Minibinder design against a response regulator receiver protein

The target is a response regulator receiver protein from Alphaproteobacteria.

Target sequence: MSGARVLLVEDEPIIAMNIEQLCREHGAADVMTVASFEALVPDILDAGKISTAILDIRLSDQWTDDFARLLQDRRIPFIFATGYAAGHQVFEPFAGIRIVEKPYNENDLIEALAAVWSGSLDPA

Starting binder sequence: PLEEFRKARRLFAKIVQGQADEKDFEEFREALKKVVEGIGEPFYLLERPLELLKNPSEEIKAKWERFLKYLEKKIKNQ

Co-folded model of the target and the binder:
């Protein structure tokens, strides 16, 4: 995923450290981590020139589904990385969005992100 | 606990100043491992991030400083 500018929405710092390094090793130009719901505001997408995202559906005690809808509206490709089961009803509005369940396999996570990133670059 | 964290802090200072040798890095890794496992967190997630500390950019130094501050808070909240 060469040149990707990745938004990582993750409030567990040890998980964030791991995912940030995985992205860097696979060609990400930058990783911006947001660890609090208060910082998860629309302006970060433009400020960071965000091109793809990894989003936990739950950040502390808040659902991030509104932000996930914003990513869809902006046509920013993303995956979920979450401790919630893929069948949970919160994911019903997000048919077709890849969900990586925690605890994750590092290769599965990065392959999922690379797939949505390369798919968004594919000319139709 | 706190003693291993303070050791990790001293060694981190050497690493970011470019004054750490391989033995200093290994001591940092072992002290950090004891801290992380002592609070019940999976140290293996840090194996890849630790490689960046062998020649860290200013951005990486800052990310690690924030992470060490997080660990300190977790220890105090035990």
């Amino acid at each position: 995923m060469s040149g990707a500018r990745v938004l990582l929405v993750e409030d567990e710092p040890i998980i964030a450290m791991n995912i940030e390094q995985l992205c860097r090793e696979h060609g990400a130009a930058d990783v911006m981590t947001v660890a609090s719901f208060e910082a998860l505001v629309p302006d970060i997408l433009d400020a960071g020139k965000i091109s793809t995202a990894i989003l936990d559906i739950r950040l502390s005690d808040q659902w991030t589904d509104d932000f996930a809808r914003l990513l869809q509206d902006r046509r920013i490709p993303f995956i979920f990385a979450t401790g919630y089961a893929a069948g949970h009803q919160v994911f019903e509005p997000f048919a077709g969005i890849r969900i990586v369940e925690k605890p994750y396999n590092e290769n599965d996570l990065i392959e999922a992100l690379a797939a949505v990133w390369s798919g968004s670059l594919d000319p139709a | 606990p706190l003693e291993e964290f303070r050791k990790a802090r001293r060694l981190f200072a050497k690493i970011v100043q470019g004054q750490a040798d391989e033995k200093d890095f290994e001591e940092f890794r072992e002290a950090l491992k004891k801290v992380v496992e002592g609070i019940g967190e999976p140290f293996y997630l840090l194996e890849r991030p630790l490689e960046l500390l062998k020649n860290p950019s200013e951005e990486i130094k800052a990310k690690w400083e924030r992470f060490l501050k997080y660990l300190e808070k977790k220890i105090k909240n035990q």

Every structure and every effect on binding described here is a computed prediction, not a measurement.

The first mutant combines E41Y and P42W, in the loop before binder helix 3, with F67M in helix 4. E41 rests on target I14 near the like-charged E12, P42 grazes I14, and F67 covers target P13, I14 and M17. The predicted outcome against the starting design, which is the reference until something improves on it, is a loss. Y41 hydrogen-bonds to target E12, W42 reaches target K102 and P103, and M67 keeps the old partners, so the contacts do not explain the decline.

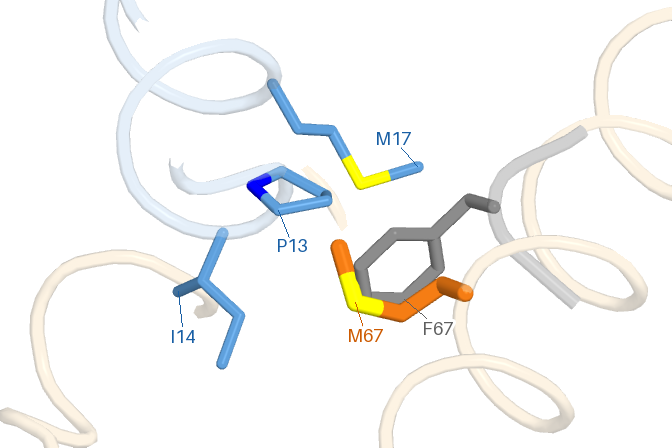
F67M beside target P13, I14 and M17, with the old side chain gray, the new one orange and target residues blue. In every panel, a dashed line is a polar contact in that particular model; only those that persist from model to model count as bonds in the text.

V36L, R48N and Y70Q fall in helices 2, 3 and 4. V36 skims target I14 and Y70 meets target P13, while R48 lies along target Q21 and L22 and forms salt bridges with E25 and E106. My read of the prediction is a probable loss in affinity. The binder shifts, and N48 touches target Q21 and hydrogen-bonds to N18. Losing the salt bridges is a plausible cause, though the other replacements may contribute.

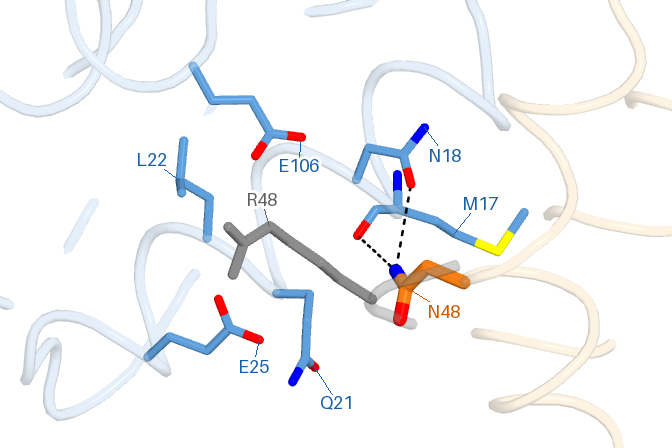
R48N with target M17, N18, Q21, L22, E25 and E106.

The next mutant carries L45F and L52K in helix 3, along with Y70R. L45 sits against target I14, I15 and N18, with a backbone hydrogen bond to N18; L52 touches target Q21, and Y70 target P13. With these in place, the target is predicted to be engaged far worse than by the reference. No reliable bound arrangement emerges, so the damage cannot be traced to any one replacement.

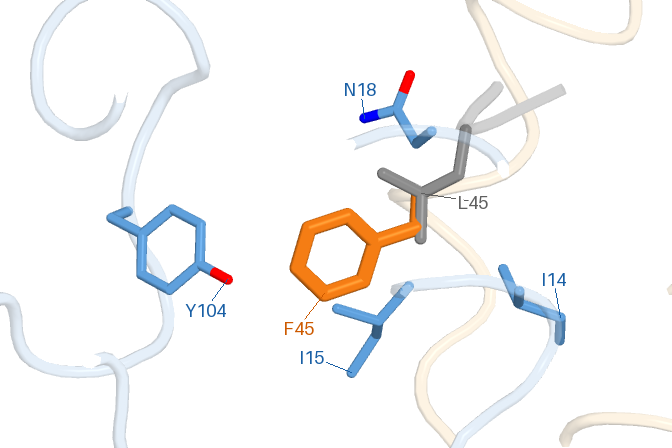
L45F with target I14, I15, N18 and Y104.

F67Y adds a hydroxyl to the binder ring that covers target P13, I14 and M17. The resulting binder is predicted to be far looser than the reference, and it cannot be placed on the target with confidence. A likely reason is that this nonpolar patch offers a buried hydroxyl neither room nor a hydrogen-bond partner.

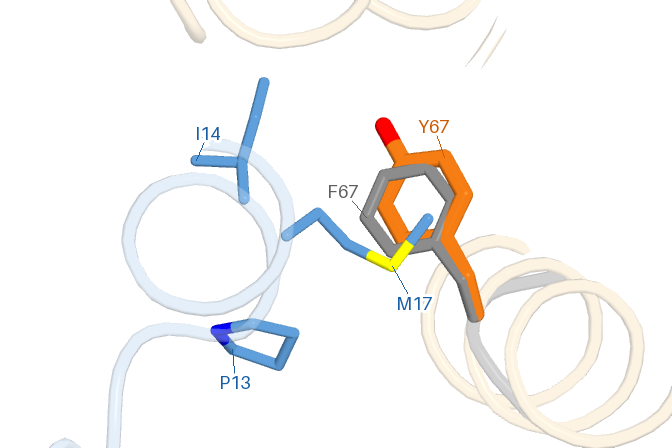
F67Y laid onto the earlier design's pose, with target P13, I14 and M17.

E51R reverses the charge of a helix 3 residue that has no lasting contact with the target. The computed binding outcome, compared with the reference, is a gain. R51 forms a salt bridge with target E25, already a partner of binder R48. Exchanging an acid for a base probably suits this negatively charged part of the target. E51R is carried into the new reference.

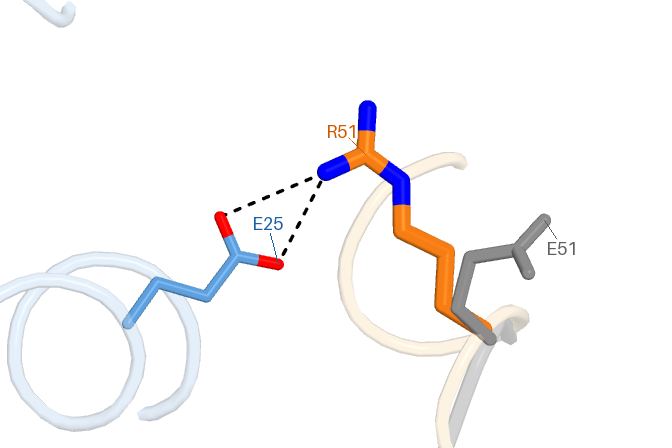
E51R with target E25.

F67L puts a smaller, aliphatic side chain in place of the ring lying over target P13, I14 and M17. I read the prediction as a probable gain in affinity. In this model L67 touches only target M17, while binder V36 comes into contact with target I14. Leucine may let the neighboring helices settle differently while keeping the site nonpolar, though the contacts do not establish that. F67L joins the reference.

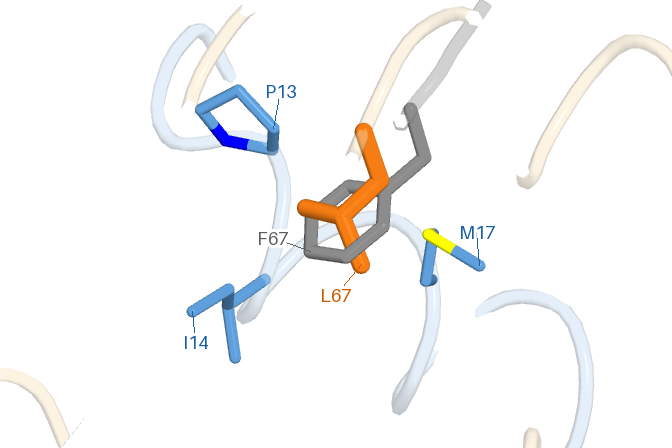
F67L with target P13, I14 and M17.

L46Q changes a helix 3 leucine that leans on target I14. With glutamine there, the modelled engagement is far worse than that of the reference, and no dependable pose is found. Because the replacement stands alone, it suggests that a polar amide is poorly tolerated against I14, or that the leucine also supports the binder's own fold.

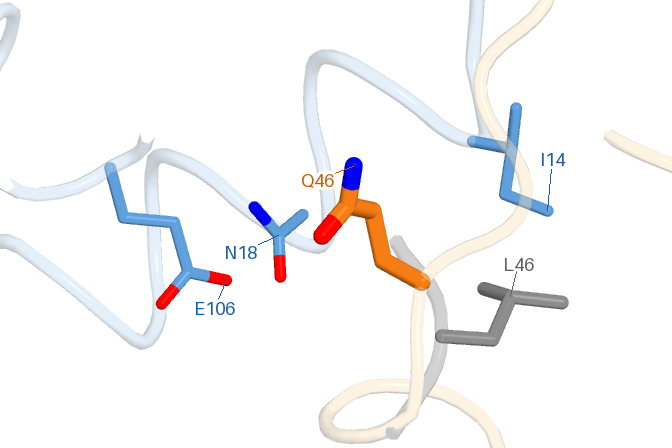
L46Q with target I14, N18 and E106.

L46K and R48K come together with I60Q in helix 4. L46 contacts target I14, R48 bridges to target E25 and E106, and I60 only brushes target R24. This mutant is expected to be a much looser binder than the reference, and its position on the target is unresolved. A charge at position 46 is a reasonable suspect given L46Q, but none of these replacements is isolated.

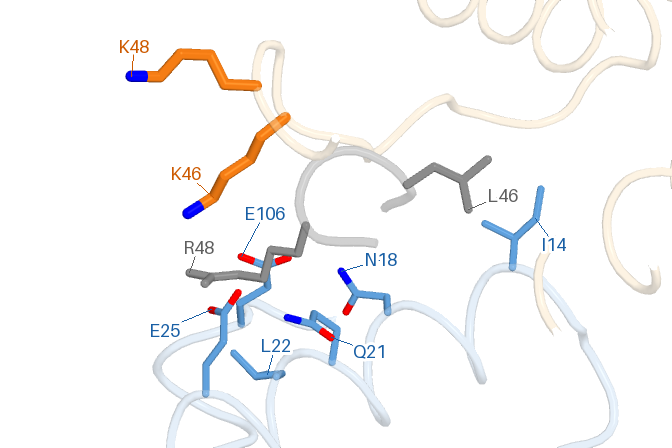
R48K and L46K laid onto the earlier design's pose, with target I14, N18, Q21, L22, E25 and E106.

A13R sits in binder helix 1, where the alanine makes no consistent contact with the target. Set against the reference, the predicted outcome is a wash. The arginine finds no partner either, presumably because it is too far from the interface, and the replacement is not kept.

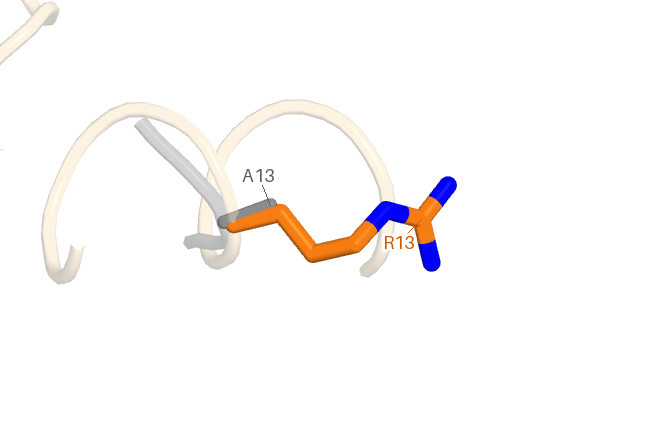
A13R, with no target residue close enough to be drawn.

Another mutant combines F5Y in helix 1, K23R in helix 2 and K63R in helix 4. Of the old residues only K63 engages the target, pairing with E20 close to the like-charged R24. The prediction reads as a probable gain in affinity. R63 keeps the salt bridge, adds contact with target M17 and no longer shows the close approach to R24. Binder Y5 and R23 stay off the interface, making K63R the likeliest contributor, though it is not tested alone. All three enter the reference.

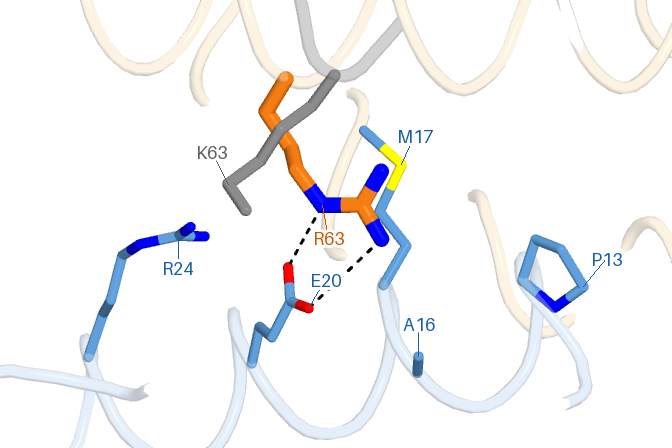
K63R with target P13, A16, M17, E20 and R24.

G38A in helix 2 is paired with L52A in helix 3 and S57T in the following loop. L52 rests against target Q21, while G38 and S57 have no regular partners on the target. With these replacements, the target is predicted to be engaged better than by the reference. A52 hardly reaches Q21, but binder E59 now forms a salt bridge with target R24, and binder I60 settles against the same arginine. A small adjustment of helix 4 may be responsible, with no single replacement earning the credit. All three are carried forward.

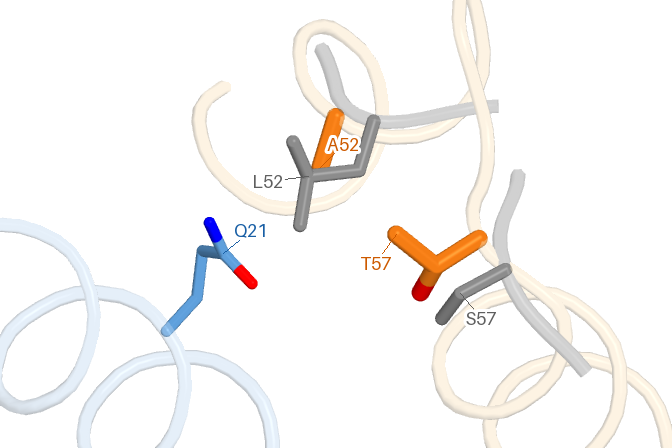
L52A and S57T with target Q21.

P42W, P49N and E59W are evaluated together. In the loop, P42 grazes target I14; in helix 3, P49 lies on target M17 and N18; and in helix 4, E59 pairs with target R24. The resulting binder is computed to be far looser than the reference, with no trustworthy pose to inspect. Polarity beside M17, the missing salt bridge and the bulk of the tryptophans are all possible causes.

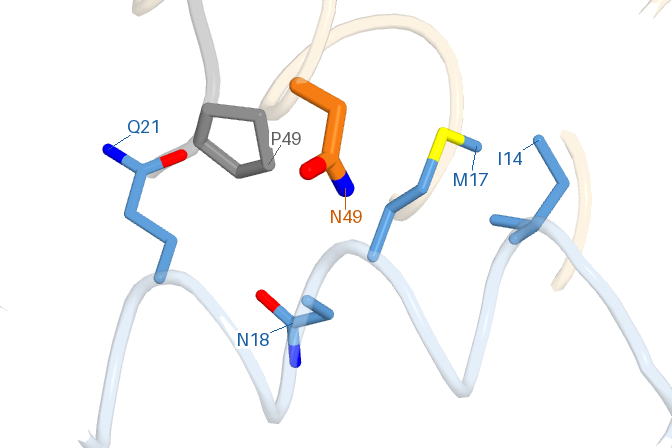
P49N with target I14, M17, N18 and Q21.

R9K in helix 1 accompanies L45Y in helix 3 and W64F in helix 4. R9 is off the interface, L45 now contacts target I14, I15, N18 and Y104, and W64 touches target M17. The predicted binding outcome relative to the reference is a loss. Y45 and F64 retain those partners, but binder I60 parts from target R24 and binder L67 from target P13. The altered side-chain sizes may disturb how helix 4 is seated.

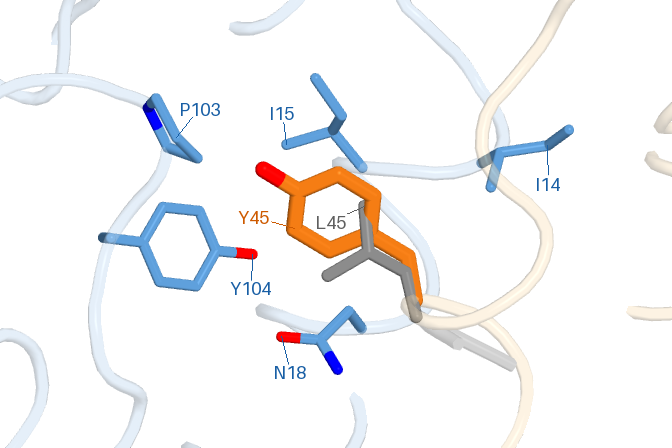
L45Y with target I14, I15, N18, P103 and Y104.

L67F restores the original phenylalanine where the leucine by now touches target P13, I14 and M17. My read of this prediction is that there is probably no real difference. F67 covers the same residues, while binder V36 and E41 lose contact with target I14 and binder P42 gains it. Leucine's earlier advantage therefore seems to depend on the surrounding sequence. The reference keeps L67.

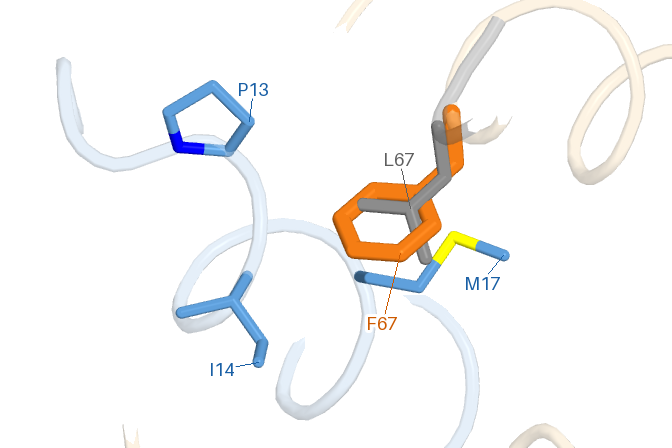
L67F with target P13, I14 and M17.

L45P replaces the helix 3 leucine that lies among target I14, I15, N18 and Y104. With proline in place, predicted engagement is worse than with the reference. P45 preserves contact with I14 and the backbone hydrogen bond to N18, but no longer reaches I15 or Y104. The shorter side chain probably leaves this largely nonpolar site underfilled.

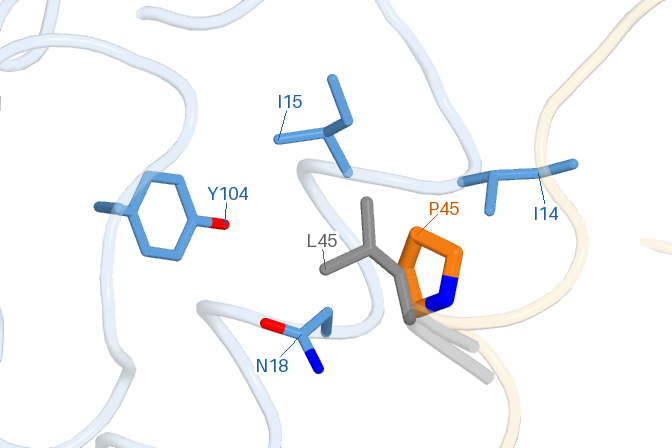
L45P with target I14, I15, N18 and Y104.

I60Y puts an aromatic ring on helix 4, where the isoleucine lies against target R24. The mutant is predicted to bind about as tightly as the reference. Y60 touches both target M17 and R24, but the salt bridge from binder E59 to R24 disappears, and the two effects may cancel. I60 stays.

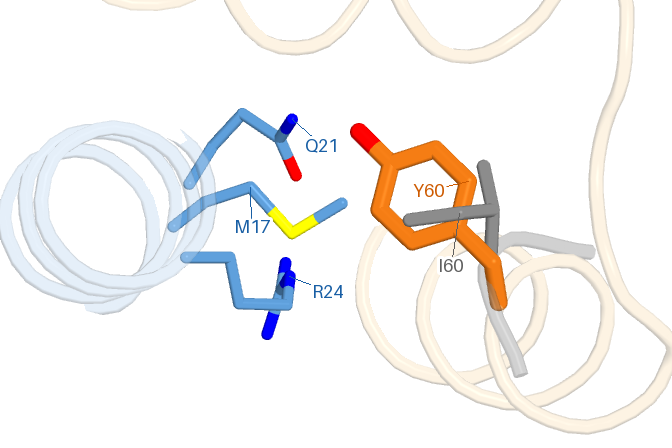
I60Y with target M17, Q21 and R24.

L67I exchanges the leucine over target P13, I14 and M17 for its isomer. The computed outcome against the reference is a large loss. I67 has the same partners, but binder V36 and E41 come away from target I14, and binder L45 from target I15. Branching next to the backbone may strain helix 4 or its packing, although the contacts alone hardly account for so large an effect.

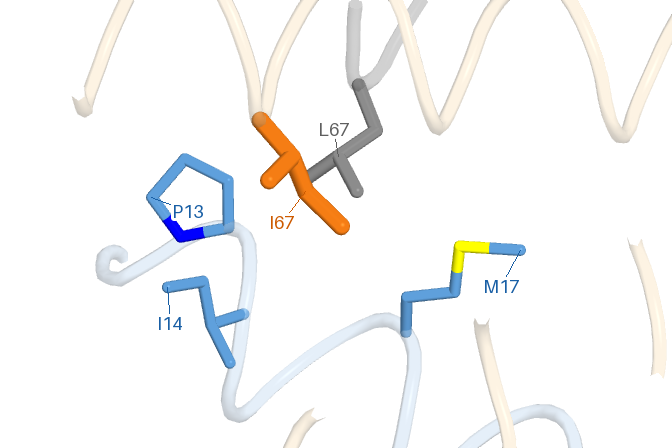
L67I with target P13, I14 and M17.

R48Y replaces the arginine that runs along target Q21 and L22 and pairs with E25 and E106. I take the prediction as a probable loss in affinity. Y48 touches all of these residues but cannot form the salt bridges. Together with the mutant containing R48N, this suggests that covering the surface is not enough and that positive charge matters here.

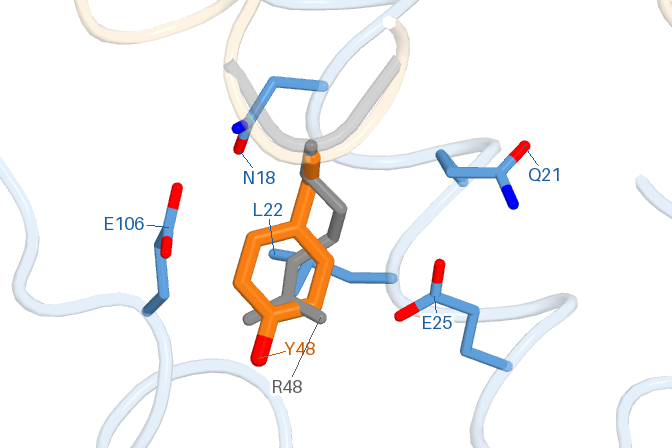
R48Y with target N18, Q21, L22, E25 and E106.

The best design overall is the reference carrying F5Y, K23R, G38A, E51R, L52A, S57T, K63R and F67L. It is predicted to bind far better than the starting design, and its interface is modelled with confidence.

Final binder sequence: PLEEYRKARRLFAKIVQGQADERDFEEFREALKKVVEAIGEPFYLLERPLRALKNPTEEIKARWERLLKYLEKKIKNQ

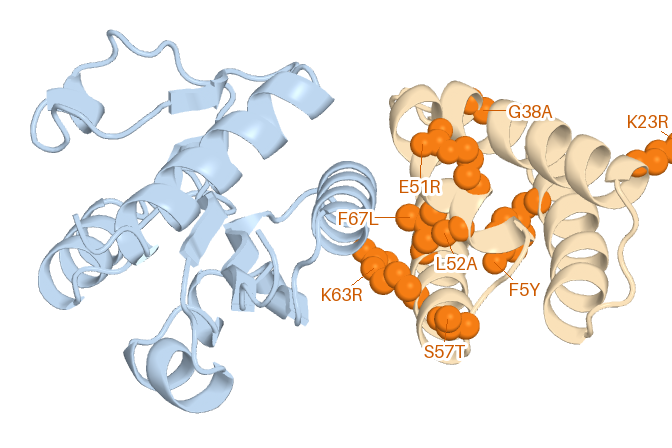
The whole final complex, with the target pale blue, the binder pale orange and the side chains that differ from the start as orange spheres.

The predictions favor a binder that uses helices 3 and 4 to cover target P13, I14, I15 and M17 with closely fitting, mostly nonpolar side chains. Binder L45, L46, P49, W64 and L67 form this center, with V36, E41 and Y70 at its edge. Leucine is the best residue tried at 45, where it reaches target I15 and Y104 and makes a backbone hydrogen bond to N18, and also at 46. Position 67 accepts leucine or phenylalanine.

Around that center, the predictions favor complementary charges: binder R48 for target E25 and E106, binder R63 for target E20, and binder E59, with I60 alongside, for target R24. Arginine is also preferred to glutamate at binder position 51, although its salt bridge does not persist in the final model. They argue against tyrosine or isoleucine at 67, a polar residue at 46, proline at 45 and an uncharged residue at 48. Aromatic residues at 45 and tryptophan at 42 appear only in combinations predicted to bind worse, so the case against them is less certain.